The target was a heavy-metal-associated domain-containing protein from Myroides.

Target sequence: MSHDILKVSGNCEMCKSRIEKAAKSIKGVYSANWDVKAKVIHLDFDSKTTSKSNISKAIAKVGHDTELDKASKAAYDNLPSCCLYDR

Starting minibinder sequence: SLVERLKRELEKGMKEMEEEFMEELEEFFEEHNGDPTESEIRAFVYEMYDALFKSFWNQLEDEEDKKELRRAHTRLMEKKIEEVKEKAKNQ

The predicted pose of the binder on its target:
Amino acid sequence: MSHDILKVSGNCEMCKSRIEKAAKSIKGVYSANWDVKAKVIHLDFDSKTTSKSNISKAIAKVGHDTELDKASKAAYDNLPSCCLYDR
Amino acid sequence: SLVERLKRELEKGMKEMEEEFMEELEEFFEEHNGDPTESEIRAFVYEMYDALFKSFWNQLEDEEDKKELRRAHTRLMEKKIEEVKEKAKNQ
Repeated sequence: MSHDILKVSGNCEMCKSRIEKAAKSIKGVYSANWDVKAKVIHLDFDSKTTSKSNISKAIAKVGHDTELDKASKAAYDNLPSCCLYDR
Repeated sequence: SLVERLKRELEKGMKEMEEEFMEELEEFFEEHNGDPTESEIRAFVYEMYDALFKSFWNQLEDEEDKKELRRAHTRLMEKKIEEVKEKAKNQ
């Protein structure tokens, strides 16, 4: 099991569920915990099944930029108004 | 400018929604036994105005203009949230 962190953009606690759900949707992810103050997600995953890069892409697909991947304009614009972080 | 007009239209739209907002707020209070948490109040307020905001947000392409509209929206949401918190004290 691999332990890693990834910087993920977001405003507040209302973003947390979306970010964590996206990360957990990737097969091989055992836990995902996004820290709203630090703007980082703590990940536990099976490195033989997935990677930090794959998890990052999944998070960006739901509108949240990561240090590795930028969300599309469409995905970002589709976020609830409370979740539209400065990018 | 477009963003300045949209900021005024956002505020105007919120005023036009006041009656609907108050009706939904009454039900919201009943559903929470008159004692909603701050988190529940914030979610309610943002949800009530999300479609209105998006109707103007979607008219902008410039990223700085989008940031300006979003920041204006946040200020209006915080003001409305404070108003609801005050009403909750009187329940």

All structures and binding effects described here were inferred by computation, not observed in experiments.

The first trial changed W to Y at position 57, in the binder's second helix. The tryptophan had rested against the target's Y76, D77 and L84 and formed a hydrogen bond with D77. Predicted affinity increased, and the variant became the parent for subsequent substitutions. Tyrosine gave up Y76 but kept the other contacts, so a smaller ring with a hydroxyl may have suited this partly polar site better.

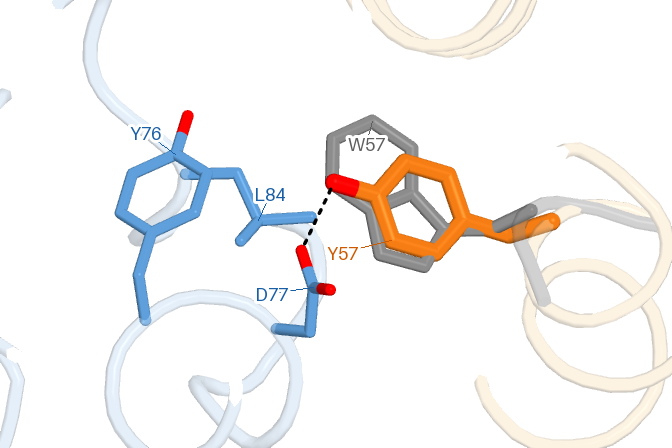
W to Y at position 57, with the old side chain gray, the new one orange and target residues Y76, D77 and L84 blue. In every panel, a dashed line is a polar contact in that particular model; the text follows the consensus of the predictions, so the two can differ.

The second trial combined A to G at position 43, F to L at 53 and K to R at 66. On the target, the alanine had grazed M14, the phenylalanine had packed against S81 and L84, and the lysine, in the binder's third helix, had formed a salt bridge with D77 near K73. Predicted affinity decreased. Arginine kept the bridge, but glycine made no lasting contact and leucine only brushed its partners. The binder's K54 and R70 also lost hydrogen bonds to the target's backbone. Looser packing was a plausible cause, though no substitution was isolated.

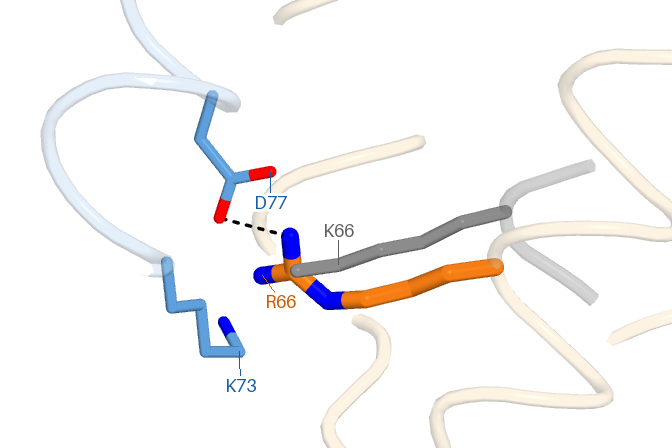
K to R at position 66, with target residues K73 and D77.

The third trial changed R to L at position 42, K to T at 54 and E to I at 63. The arginine had skimmed the target's M14, the lysine had hydrogen-bonded to the backbone of D77 and L79, and the glutamate had paired with K73. Predicted affinity decreased sharply, and no reliable bound arrangement emerged. Threonine was probably too short to reach that backbone and isoleucine could not form a salt bridge, but the individual effects were unknown.

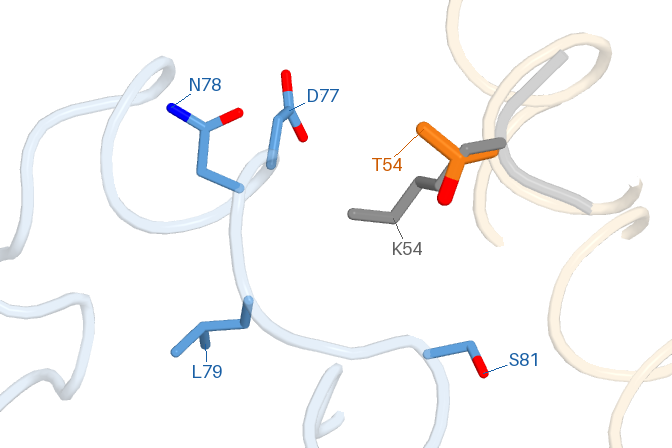
K to T at position 54, overlaid on the parent's pose, with target residues D77, N78, L79 and S81.

The fourth trial made two substitutions, L to F at position 6 and R to H at 71. The leucine, in the first helix, had no stable contact with the target, whereas the arginine had formed a salt bridge with its D86. Together they increased predicted affinity, and both were retained. Histidine lay against D86 and hydrogen-bonded to it, while the binder's R70 traded its bond to the backbone of L84 for contacts with Y76. A compact polar ring may have fitted well beside D86, although an indirect effect of F6, which stayed off the interface, remained possible.

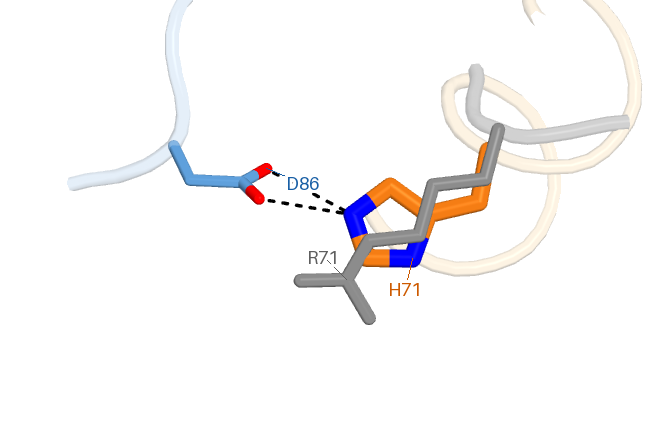
R to H at position 71, with target residue D86.

In the fifth trial, R to K at position 70 replaced a side chain that had bonded to the target's Y76, packed against Y76 and L84, and paired with D86. Predicted affinity was essentially unchanged, and the parent stood. Lysine kept the salt bridge and L84 packing, exchanging the Y76 contacts for a hydrogen bond to the backbone of L84. Either long, positive side chain appeared to serve.

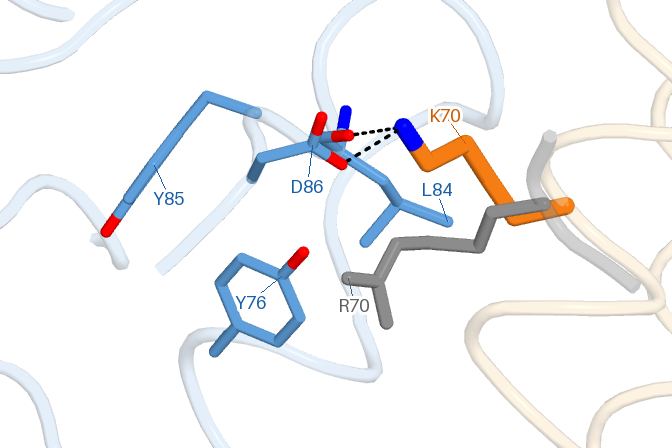
R to K at position 70, with target residues Y76, L84, Y85 and D86.

The sixth trial changed E to D at position 4, a first-helix site without persistent target contacts. Predicted affinity held level, and the substitution was not kept. Aspartate also stayed clear of the target and preserved the charge, which probably explained the indifference.

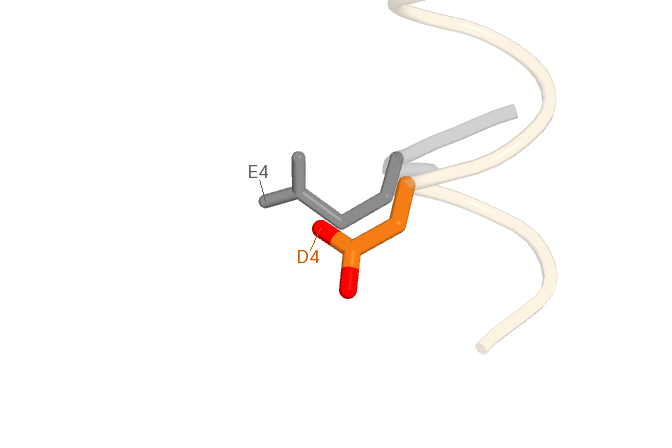
E to D at position 4, with no target residue near enough to draw.

The seventh trial brought together D to E at position 50, E to D at 63 and R to K at 70. The aspartate had hydrogen-bonded to the side chain and backbone of the target's S81. The glutamate had paired with K73 but lain near the like-charged D77, and the arginine had engaged Y76, L84 and D86. Predicted affinity increased, and all three entered the parent. The longer E50 kept both bonds and reached the target's P80. The shorter D63 kept its bridge without crowding D77, against which the binder's K66 now packed. K70 repeated its earlier contacts. Since it had been neutral alone, added packing at 50 or reduced repulsion at 63 seemed the likelier explanations.

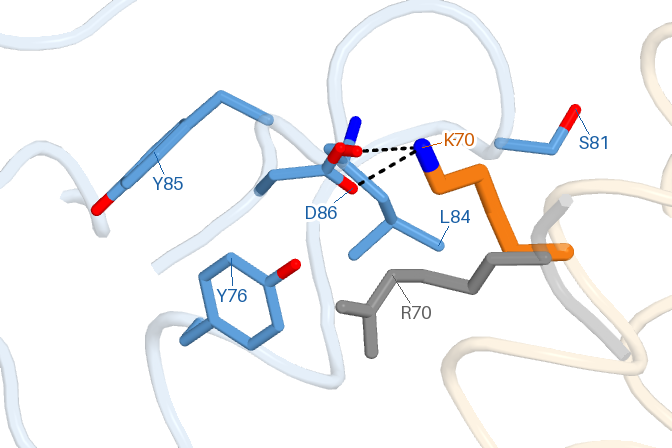
R to K at position 70, with target residues Y76, S81, L84, Y85 and D86.

The eighth trial changed R to E at position 8, K to Y at 54 and K to L at 85. Only K54 had steadily touched the target, through the backbone of D77 and L79. A decrease in predicted affinity followed. Tyrosine preserved those bonds and added packing on S81, but the binder's Y46 lost the target's M14, and E50 lost P80. The ring may have disturbed the fit, or the removal of three positive charges may have mattered.

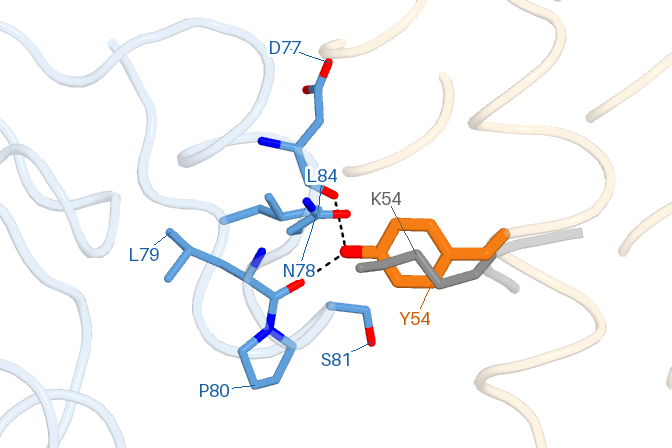
K to Y at position 54, with target residues D77, N78, L79, P80, S81 and L84.

The ninth trial, F to W at position 53, enlarged the ring that lay against the target's S81 and L84. Predicted affinity decreased. Tryptophan touched the same residues, and the binder's H73 even gained a hydrogen bond to S81, so the contacts did not explain the result.

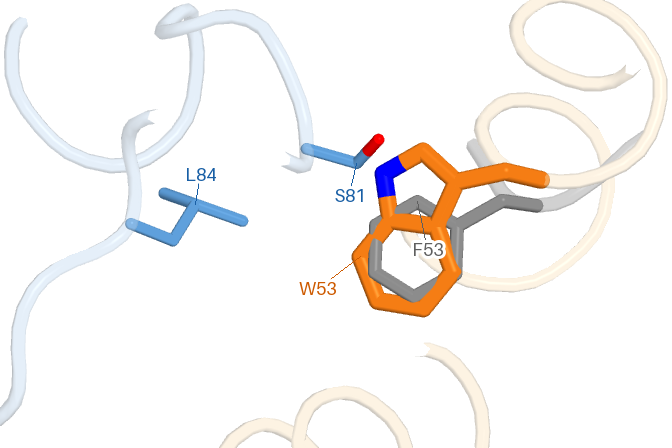
F to W at position 53, with target residues S81 and L84.

The tenth trial changed E to L at position 50, where glutamate had packed against the target's P80 and hydrogen-bonded to S81. This decreased predicted affinity. Leucine touched both residues but could not accept hydrogen bonds. A new bond from the binder's H73 to S81 apparently failed to compensate.

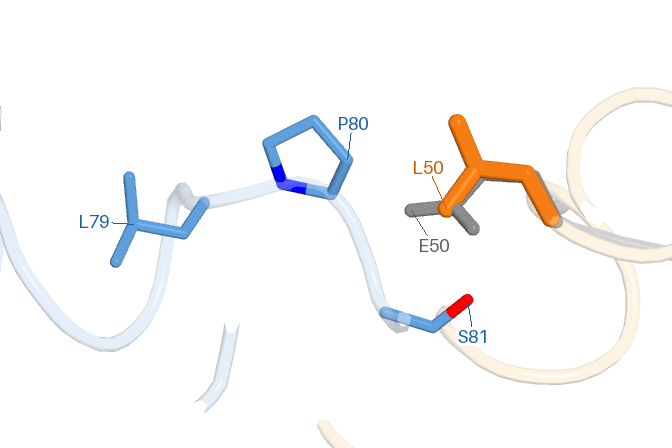
E to L at position 50, with target residues L79, P80 and S81.

In the eleventh trial, K to A at position 66 shortened a side chain that had packed and paired with the target's D77 while lying near the positive K73. The decrease in predicted affinity was large, and the binder could no longer be placed with confidence. This single substitution suggested that the hold on D77 far outweighed any repulsion from K73.

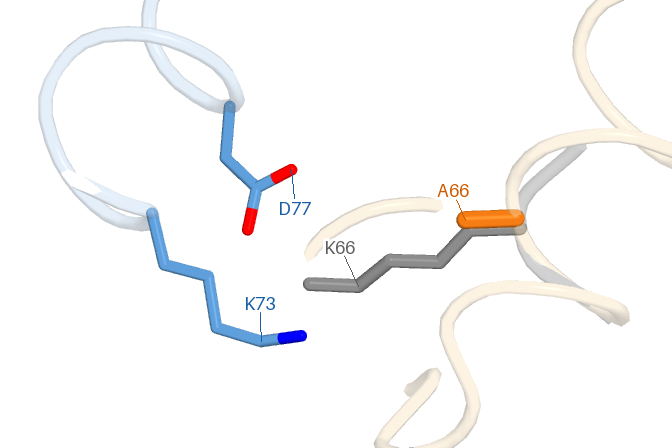
K to A at position 66, overlaid on the parent's pose, with target residues K73 and D77.

The twelfth trial paired F to L at position 53 with K to F at 67. The phenylalanine had covered the target's S81 and L84, and the lysine had only grazed D86. Predicted affinity decreased steeply. F67 found the target's Y76 and R87, but L53 lost L84, and the binder's Y46 and K66 lost packing against M14 and D77, respectively. New contacts at the edge seemingly could not offset a loosened center, though either substitution could have contributed.

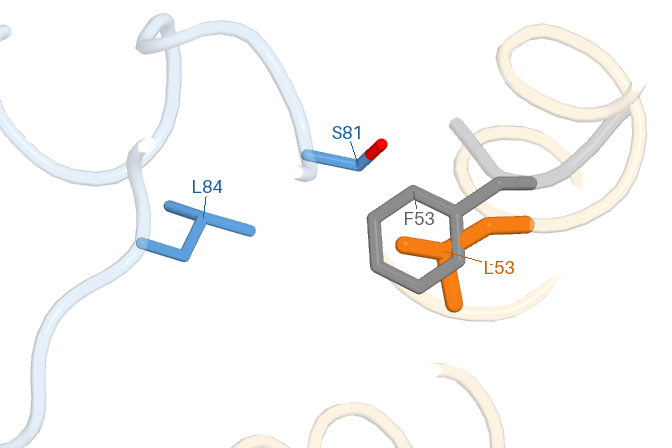
F to L at position 53, with target residues S81 and L84.

The thirteenth trial, F to Q at position 53, put a flexible amide in place of the ring against the target's S81 and L84. Again, predicted affinity decreased. Glutamine scarcely reached S81 and missed L84, while packing against the target's M14 and P80 disappeared. Taken with the leucine and tryptophan variants, this suggested a need for both hydrophobicity and phenylalanine's particular shape.

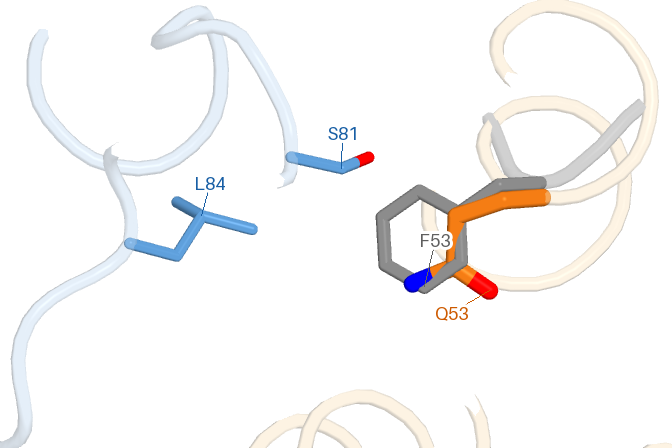
F to Q at position 53, with target residues S81 and L84.

The fourteenth trial changed Y to R at position 46 and K to R at both 54 and 66. The tyrosine had packed against the target's M14 and C82, K54 had bonded to the backbone of D77 and L79, and K66 had paired with D77. The combination decreased predicted affinity. R54 and R66 reproduced the lysines' contacts, but R46 kept only C82, and the binder's E50 slipped off P80. Losing an aromatic ring beside these sulfur-containing residues was a possible cause, unconfirmed by any single substitution.

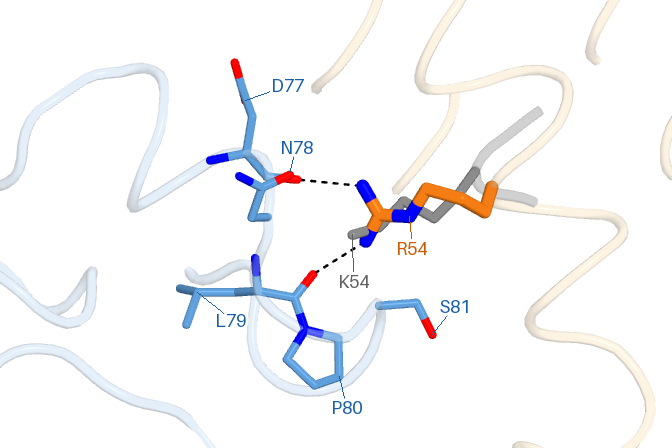
K to R at position 54, with target residues D77, N78, L79, P80 and S81.

The fifteenth trial changed E to Q at position 50 and D to R at 63. The glutamate had engaged the target's P80 and S81, and the aspartate had paired with K73. Predicted affinity showed a decrease. Glutamine kept all of glutamate's contacts, whereas arginine abandoned K73 and bonded to the backbone of the target's R87. The lost salt bridge was a likely cause, although uncharged Q50 may also have made weaker hydrogen bonds.

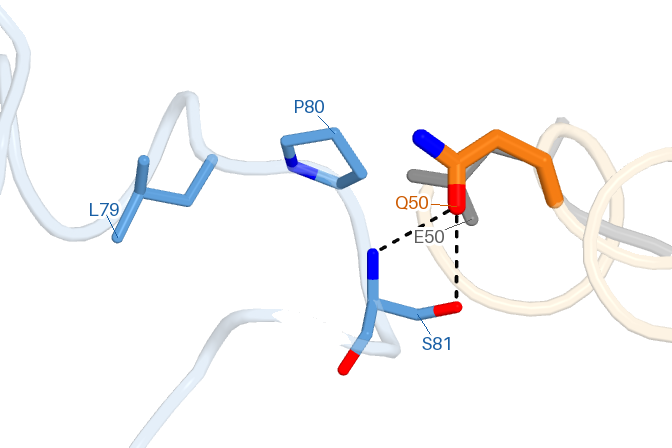
E to Q at position 50, with target residues L79, P80 and S81.

The sixteenth trial combined Y to N at position 57, E to A at 61 and D to N at 63. The tyrosine had engaged the target's D77 and L84, the glutamate, in a loop, had brushed K73, and the aspartate had paired with it. There was a large decrease in predicted affinity. N57 made no lasting contact, A61 still only brushed K73, and N63 held it by a hydrogen bond alone. The binder's K66 also lost its bridge to D77. Several neighboring interactions thus weakened together, and their shares of the loss could not be separated.

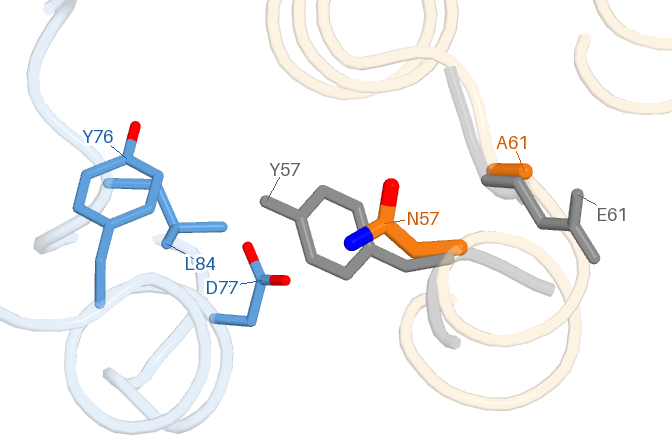
Y to N at position 57 and E to A at 61, with target residues Y76, D77 and L84.

The best design was that of the seventh trial, which carried F6, E50, Y57, D63, K70 and H71. Its interface was modelled confidently, and its predicted affinity was far above that of the starting design.

Final sequence: SLVERFKRELEKGMKEMEEEFMEELEEFFEEHNGDPTESEIRAFVYEMYEALFKSFYNQLEDDEDKKELKHAHTRLMEKKIEEVKEKAKNQ

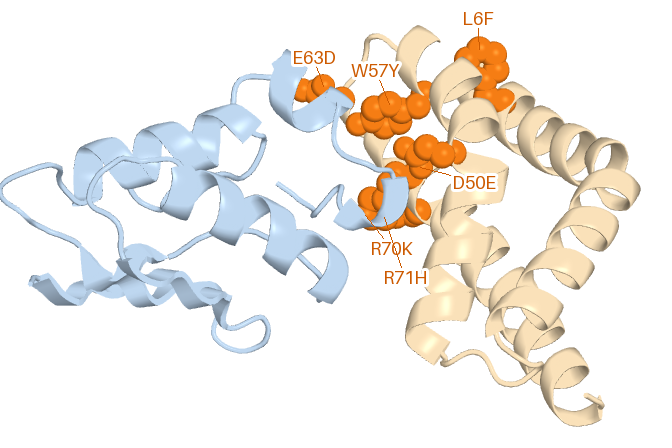
The final complex, with the target pale blue, the binder pale orange and side chains that differ from the start as orange spheres.

The predictions favored a binder whose second and third helices gripped the target from K73 to D86. The clearest single-substitution evidence supported lysine at 66 to pair with the target's D77, phenylalanine at 53 against S81 and L84, tyrosine at 57 to engage D77 and L84, and a hydrogen-bonding side chain such as glutamate at 50 for S81. Lysine or arginine served at 70, opposite D86. Combined substitutions gave less certain support to tyrosine at 46 against the target's M14 and C82, lysine at 54 for the backbone of D77 and L79, aspartate at 63 for K73, and histidine at 71 for D86.

The predictions argued against truncating K66, changing the size or polarity of F53, or placing a purely hydrophobic residue at 50. More tentatively, they disfavored short side chains at 54 and 57 and loss of the negative charge at 63.